# Reshaping a minibinder for FtsE

The target is the cell division ATP-binding protein FtsE.

Target sequence: MAKIVDLVNVKKSYGDTPVLTSINFSIEKGQLVVLLGPSGSGKTTLLNIIAGIDNADNGEVRISNNELTQMNDLELTEYRRDTVGYVFQFYNLLPNLTVLENAALGLELKGEKIDHAKVILEKIGLGDKSERFPAQLSGGEQQRVAIARAMAKNPMLIVADEPTGNLDKNNSESVRKLFKNISKEATIIIATHDNDYLEIADKAYELDEGKLEEIK

Starting binder sequence: MSEEEKKEKELERLRNEAEDLFWEMSFDFQEMWQERQKEMEEEEEEDDDDDDDESEEIEELVEELREKIIEYEKSSSEKLQELLKELRKF

All structures and outcomes here come from comparing computer predictions of the interface, not from measurement.

## 1. Position 19

What follows from changing glutamate 19 to threonine in the binder's first helix?

Prediction: The mutant ranks better and becomes the parent sequence. Threonine still rests against target Thr77 and Arg81, but gives up glutamate's contact with Leu109 and its hydrogen bond to the Arg81 backbone. A compact, neutral side chain may be easier to bury here, though the contacts alone do not explain the gain.

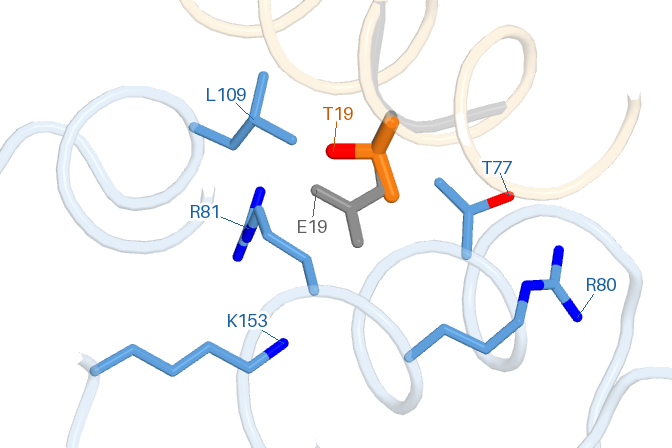
Glutamate 19 to threonine, with the old side chain gray, the new one orange, and target residues including Thr77, Arg81 and Leu109 blue. Each close-up shows one of several predicted models, with close polar atoms joined by dashes; a bond that most other predictions lack is treated as absent in the text.

## 2. Positions 26, 73 and 77

What about serine 26 to arginine in the first helix, with glutamate 73 to aspartate and serine 77 to alanine in the second?

Prediction: Predicted binding is far weaker, so the mutant is dropped. Arg26 reaches target Tyr86 and Asp161 but loses serine's hydrogen bond to Asn92. Asp73 only grazes target Pro95, while Ala77 preserves its contacts. Arginine may be too bulky here, but its effect is not isolated.

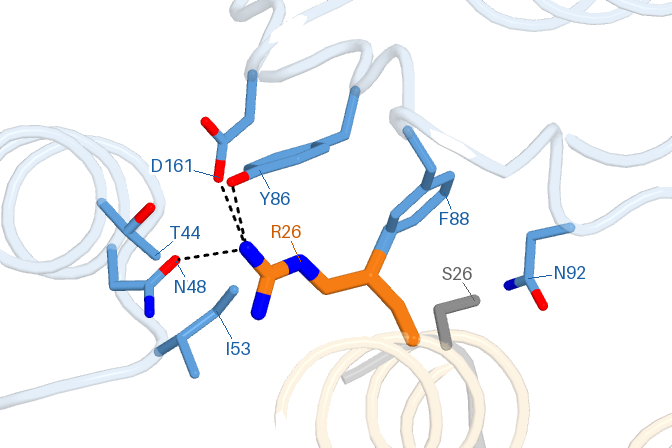
Serine 26 to arginine, near target Tyr86, Phe88, Asn92 and Asp161.

## 3. Position 62

Does changing valine 62 to alanine in the second helix matter?

Prediction: Predicted binding is essentially unchanged, and valine stays. Neither side chain makes lasting contact with FtsE.

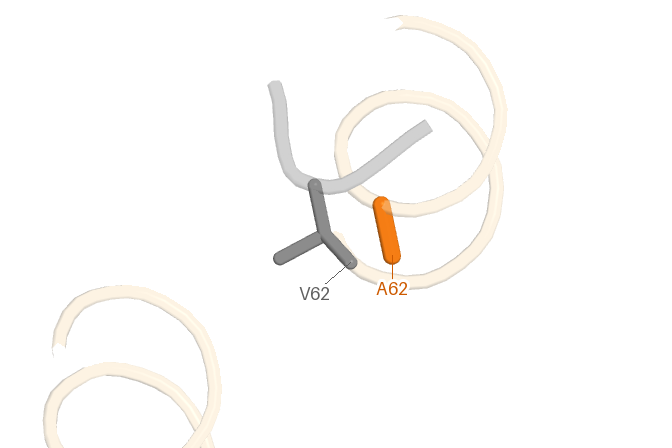
Valine 62 to alanine, with no target residue close enough to draw.

## 4. Position 30

How does glutamine 30 to asparagine, in the first helix, fare?

Prediction: It ranks about level and is not kept. Glutamine skims target Phe88, Gln89 and Phe90, whereas the shorter amide settles against Phe88 and hydrogen-bonds to the Phe90 backbone, without evident benefit.

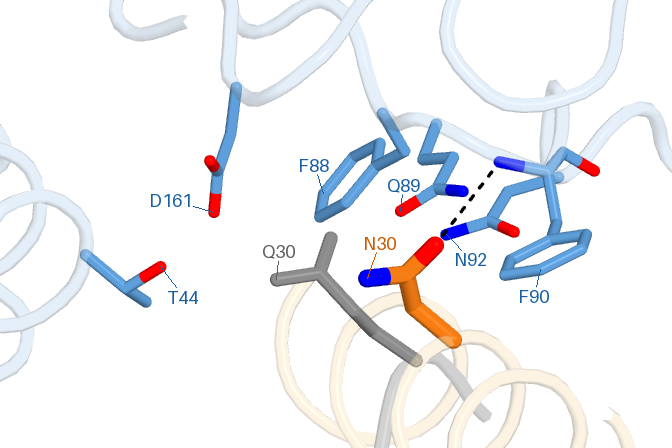
Glutamine 30 to asparagine, beside target Phe88, Gln89 and Phe90.

## 5. Position 12

What is the effect of glutamate 12 to valine, early in the first helix?

Prediction: The ranking hardly moves, so glutamate stays. Valine removes a negative charge near target Glu78, which gains a hydrogen bond from binder Asn16. The repulsion apparently costs little.

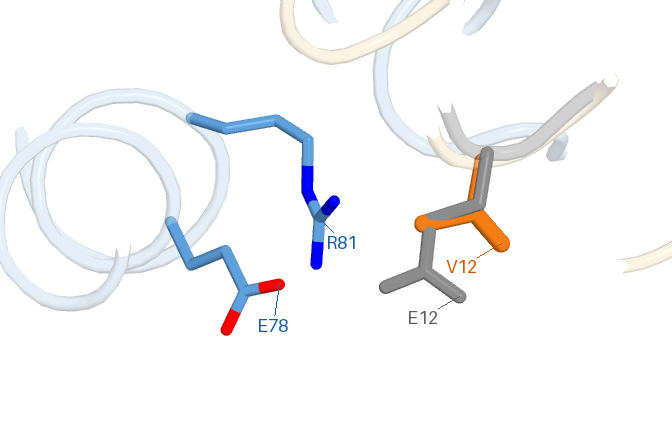
Glutamate 12 to valine, with target Glu78 and Arg81.

## 6. Positions 34, 73 and 75

What happens on combining glutamine 34 to lysine, glutamate 73 to histidine and serine 75 to aspartate?

Prediction: Predicted binding is stronger, and all three replacements join the parent sequence. In the first helix, Lys34 trades glancing contacts for a salt bridge with target Asp161. In the second, His73 keeps the contact with target Pro95 and also lies against Asn92, hydrogen-bonding to it. Asp75, like serine, has no stable target partner. Either new interaction could contribute.

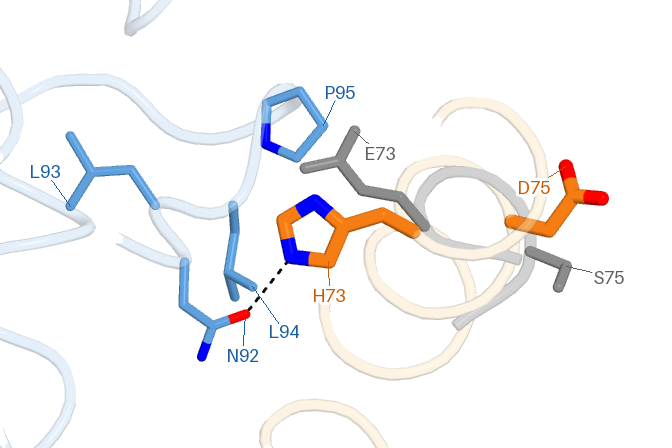
Glutamate 73 to histidine and serine 75 to aspartate, with target Asn92 through Pro95.

## 7. Position 81

How does glutamine 81 to valine, in the second helix, compare?

Prediction: It comes out even in the prediction and is set aside. Both side chains lean on target Leu97, suggesting that this contact does not need the amide.

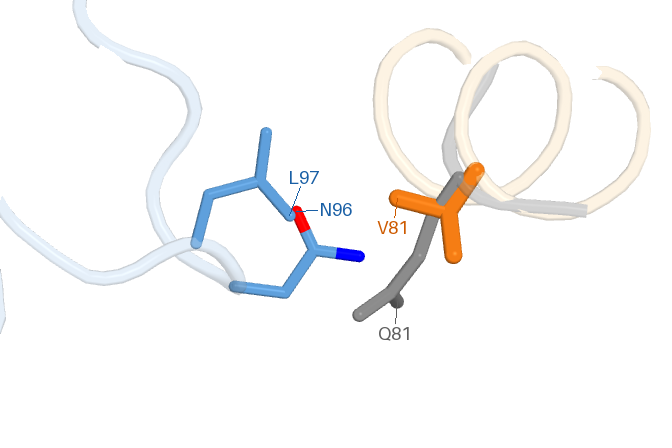
Glutamine 81 to valine, beside target Asn96 and Leu97.

## 8. Positions 30, 33 and 80

What results from glutamine 30 to asparagine, tryptophan 33 to glycine and leucine 80 to glutamine?

Prediction: The combination is predicted to impair binding and is discarded. Gly33 loses most of tryptophan's contact with target Phe90 and may loosen the first helix. Gln80 puts a polar group against hydrophobic target Leu94. These are likelier causes than Asn30, which keeps its backbone hydrogen bonds and was neutral alone in an earlier parent sequence.

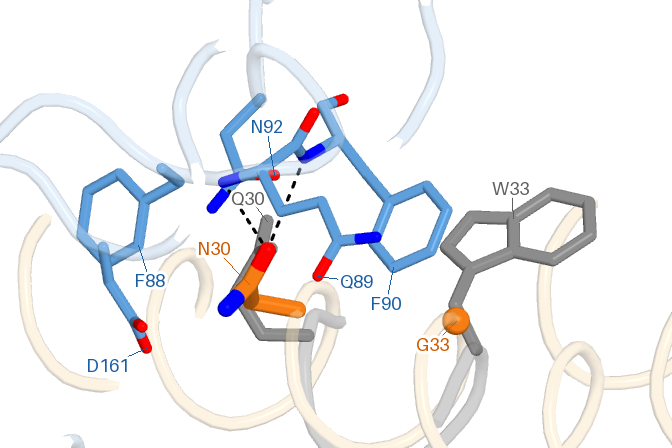
Glutamine 30 to asparagine and tryptophan 33 to glycine, near target Phe88, Gln89 and Phe90.

## 9. Position 24

What does a charge reversal in the first helix, glutamate 24 to arginine, do?

Prediction: Predicted binding stays about the same, and glutamate remains. Neither residue consistently reaches FtsE. Elsewhere, binder Lys34 gains a hydrogen bond to target Thr44, while binder Gln30 lets go of target Phe90.

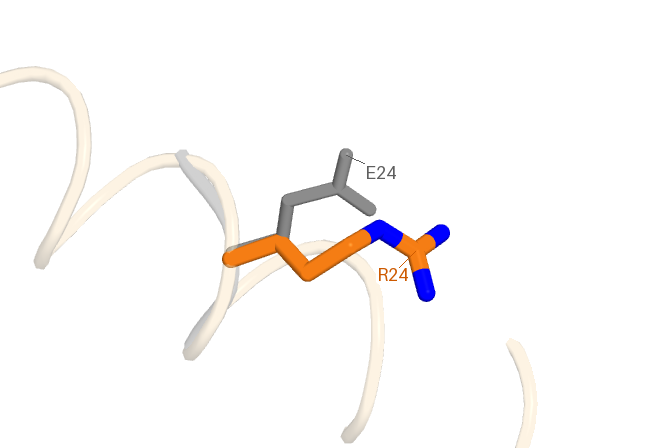
Glutamate 24 to arginine, with no target residue within drawing range.

## 10. Positions 12, 27 and 74

How do glutamate 12 to aspartate, phenylalanine 27 to histidine and lysine 74 to methionine fare together?

Prediction: The mutant ranks alongside the parent sequence and is not adopted. Asp12 loses both the salt bridge to target Arg81 and the proximity to like-charged Glu78. His27 holds target Ile53 but leaves Asn48, Tyr86 and Phe88, while Met74 sits more firmly on target Pro95. Gains and losses may cancel.

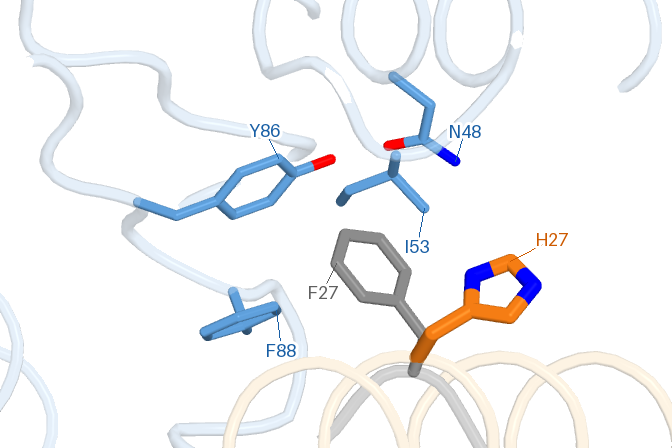
Phenylalanine 27 to histidine, among target Asn48, Ile53, Tyr86 and Phe88.

## 11. Positions 33, 70 and 88

What about tryptophan 33 to glycine, isoleucine 70 to valine and arginine 88 to tryptophan?

Prediction: This mutant comes out far behind in the prediction and is dropped. Gly33 again largely uncovers target Phe90, and Val70 only brushes target Pro95. Late in the second helix, Trp88 meets target Leu97, Glu101 and Glu108 but cannot form arginine's salt bridge to Glu108. Binder His73 also loses its hydrogen bond. Several losses may add up.

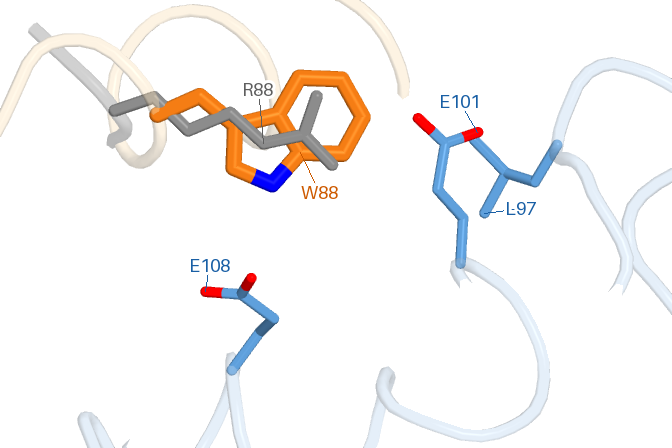
Arginine 88 to tryptophan, with target Leu97, Glu101 and Glu108.

## 12. Positions 9, 18 and 29

What follows from lysine 9 to isoleucine, alanine 18 to isoleucine and phenylalanine 29 to tyrosine, all in the first helix?

Prediction: Predicted binding is about unchanged, and none is kept. Position 9 stays off the interface, and Tyr29 retains the contact with target Asn92. The larger Ile18 fits against target Leu109, perhaps offset by contacts lost elsewhere with target Gly111 and Glu108.

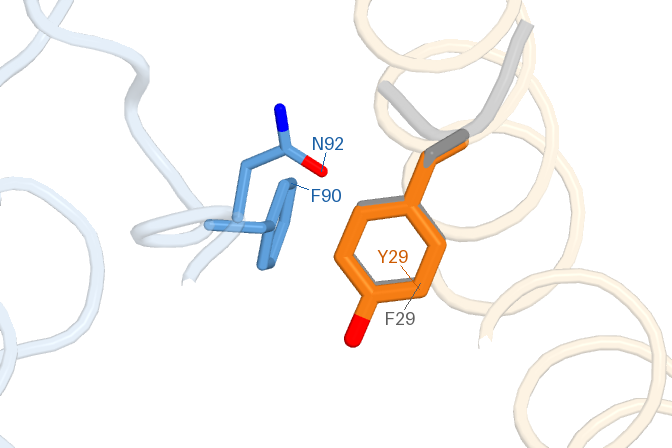
Phenylalanine 29 to tyrosine, near target Phe90 and Asn92.

## 13. Position 29

What does phenylalanine 29 to tyrosine do alone?

Prediction: It ranks much the same, so phenylalanine stays. Either ring lies against target Asn92, and the hydroxyl appears to add nothing.

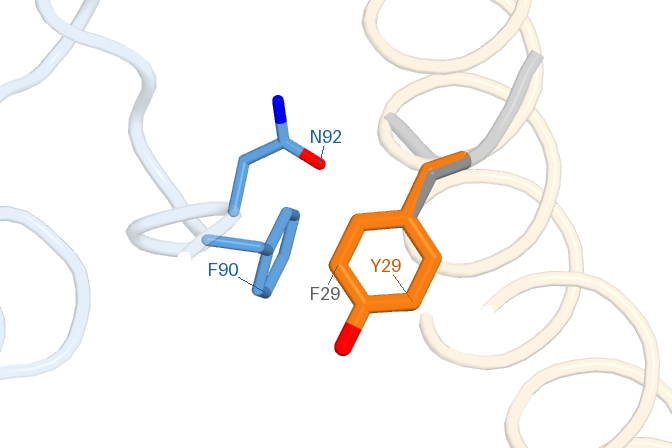
Phenylalanine 29 to tyrosine, with target Phe90 and Asn92.

## 14. Positions 15, 34 and 88

How does a mutant with arginine 15 to glutamate, lysine 34 to glutamine and arginine 88 to lysine compare?

Prediction: It roughly ties in the prediction, and the parent sequence stands. Glu15 stays against target Leu109 and hydrogen-bonds to the Gly111 backbone. Gln34 and Lys88 lose the salt bridges to target Asp161 and Glu108, respectively. Those bridges may be dispensable, or the new contacts may compensate.

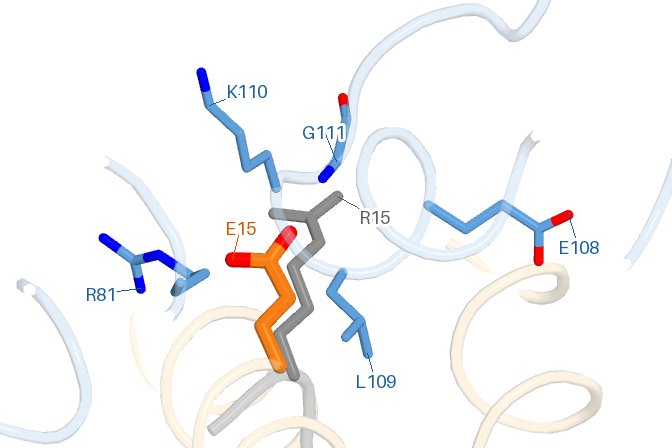
Arginine 15 to glutamate, near target Leu109, Lys110 and Gly111.

## 15. Positions 29, 80 and 88

What happens with phenylalanine 29 to tyrosine, leucine 80 to threonine and arginine 88 to tryptophan?

Prediction: Predicted binding is greatly reduced, and the mutant is discarded. The binder shifts on FtsE. The shorter Thr80 leaves target Leu94, which Trp88 now contacts in place of target Glu108, and binder His73 parts from target Asn92. Since Tyr29 was neutral alone, position 80, position 88 or both are probably responsible.

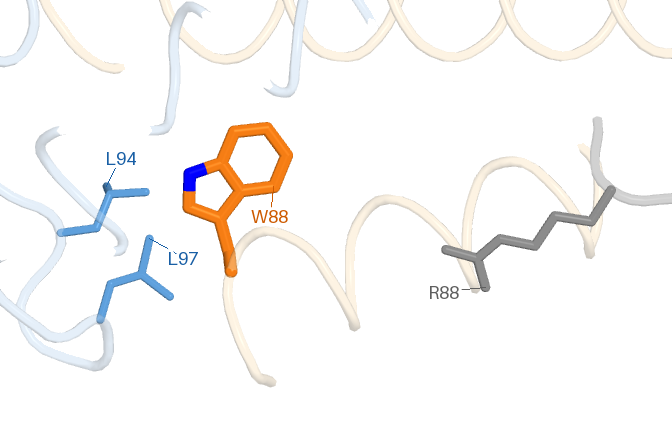
Arginine 88 to tryptophan, with target Leu94 and Leu97 and the old binder overlaid on the new pose.

## 16. Positions 22, 34 and 37

What results from phenylalanine 22 to tyrosine, lysine 34 to methionine and glutamine 37 to asparagine in the first helix?

Prediction: The ranking is about unchanged, and none is carried forward. Tyr22 adds a hydrogen bond to target Arg149 and a contact with Leu109. Met34 cannot form the salt bridge to target Asp161, Asn37 remains peripheral, and binder Gln30 loses its hydrogen bonds to the target backbone. These effects may balance.

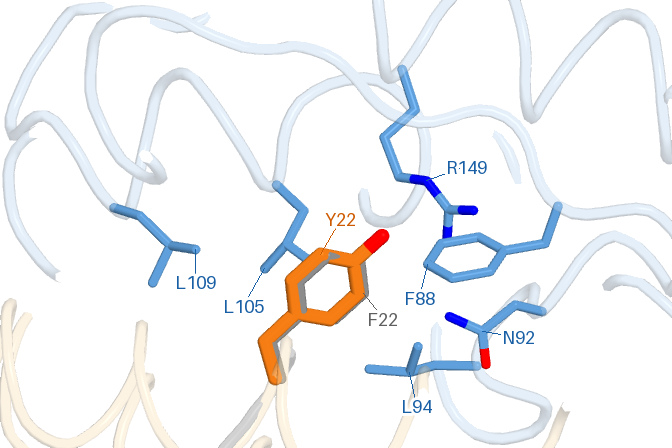
Phenylalanine 22 to tyrosine, near target Leu105, Leu109 and Arg149.

## What FtsE wants from a binder

The best design is mutant 6, which ranks better than the start. It carries glutamate 19 to threonine, glutamine 34 to lysine, glutamate 73 to histidine and serine 75 to aspartate.

Final binder sequence: MSEEEKKEKELERLRNEATDLFWEMSFDFQEMWKERQKEMEEEEEEDDDDDDDESEEIEELVEELREKIIEYHKDSSEKLQELLKELRKF

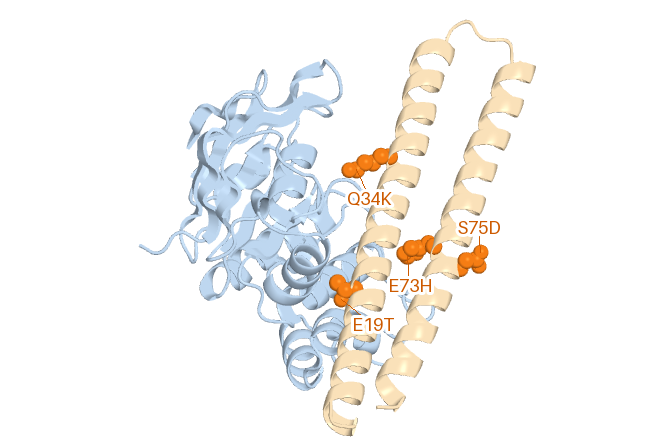
The final complex, with the target pale blue, the binder pale orange and side chains that differ from the start as orange spheres.

The predictions favor a first helix with an aromatic face: Phe22 against target Leu105 and Arg149, Trp23 and Phe27 against target Ile53 and Tyr86, and Trp33 against target Phe90. Binder Trp23 was never varied, nor was Asp20, which pairs with target Arg80. Threonine at binder position 19 is the only individually isolated gain. Small polar Ser26 and an amide at position 30 supply hydrogen bonds to the target loop spanning Phe88 to Asn92.

On the second helix, the predictions favor hydrophobic Leu80 against target Leu94 and, probably, the polar ring of His73 against target Asn92 and Pro95. Binder Lys34 and Arg88 pair with target acids, although both bridges can disappear in a mutant that ranks level.

The replacements to avoid are arginine at binder position 26, glycine at 33, glutamine or threonine at 80 and tryptophan at 88. Each appears only in combinations with weaker predicted binding, so its individual cost remains an inference.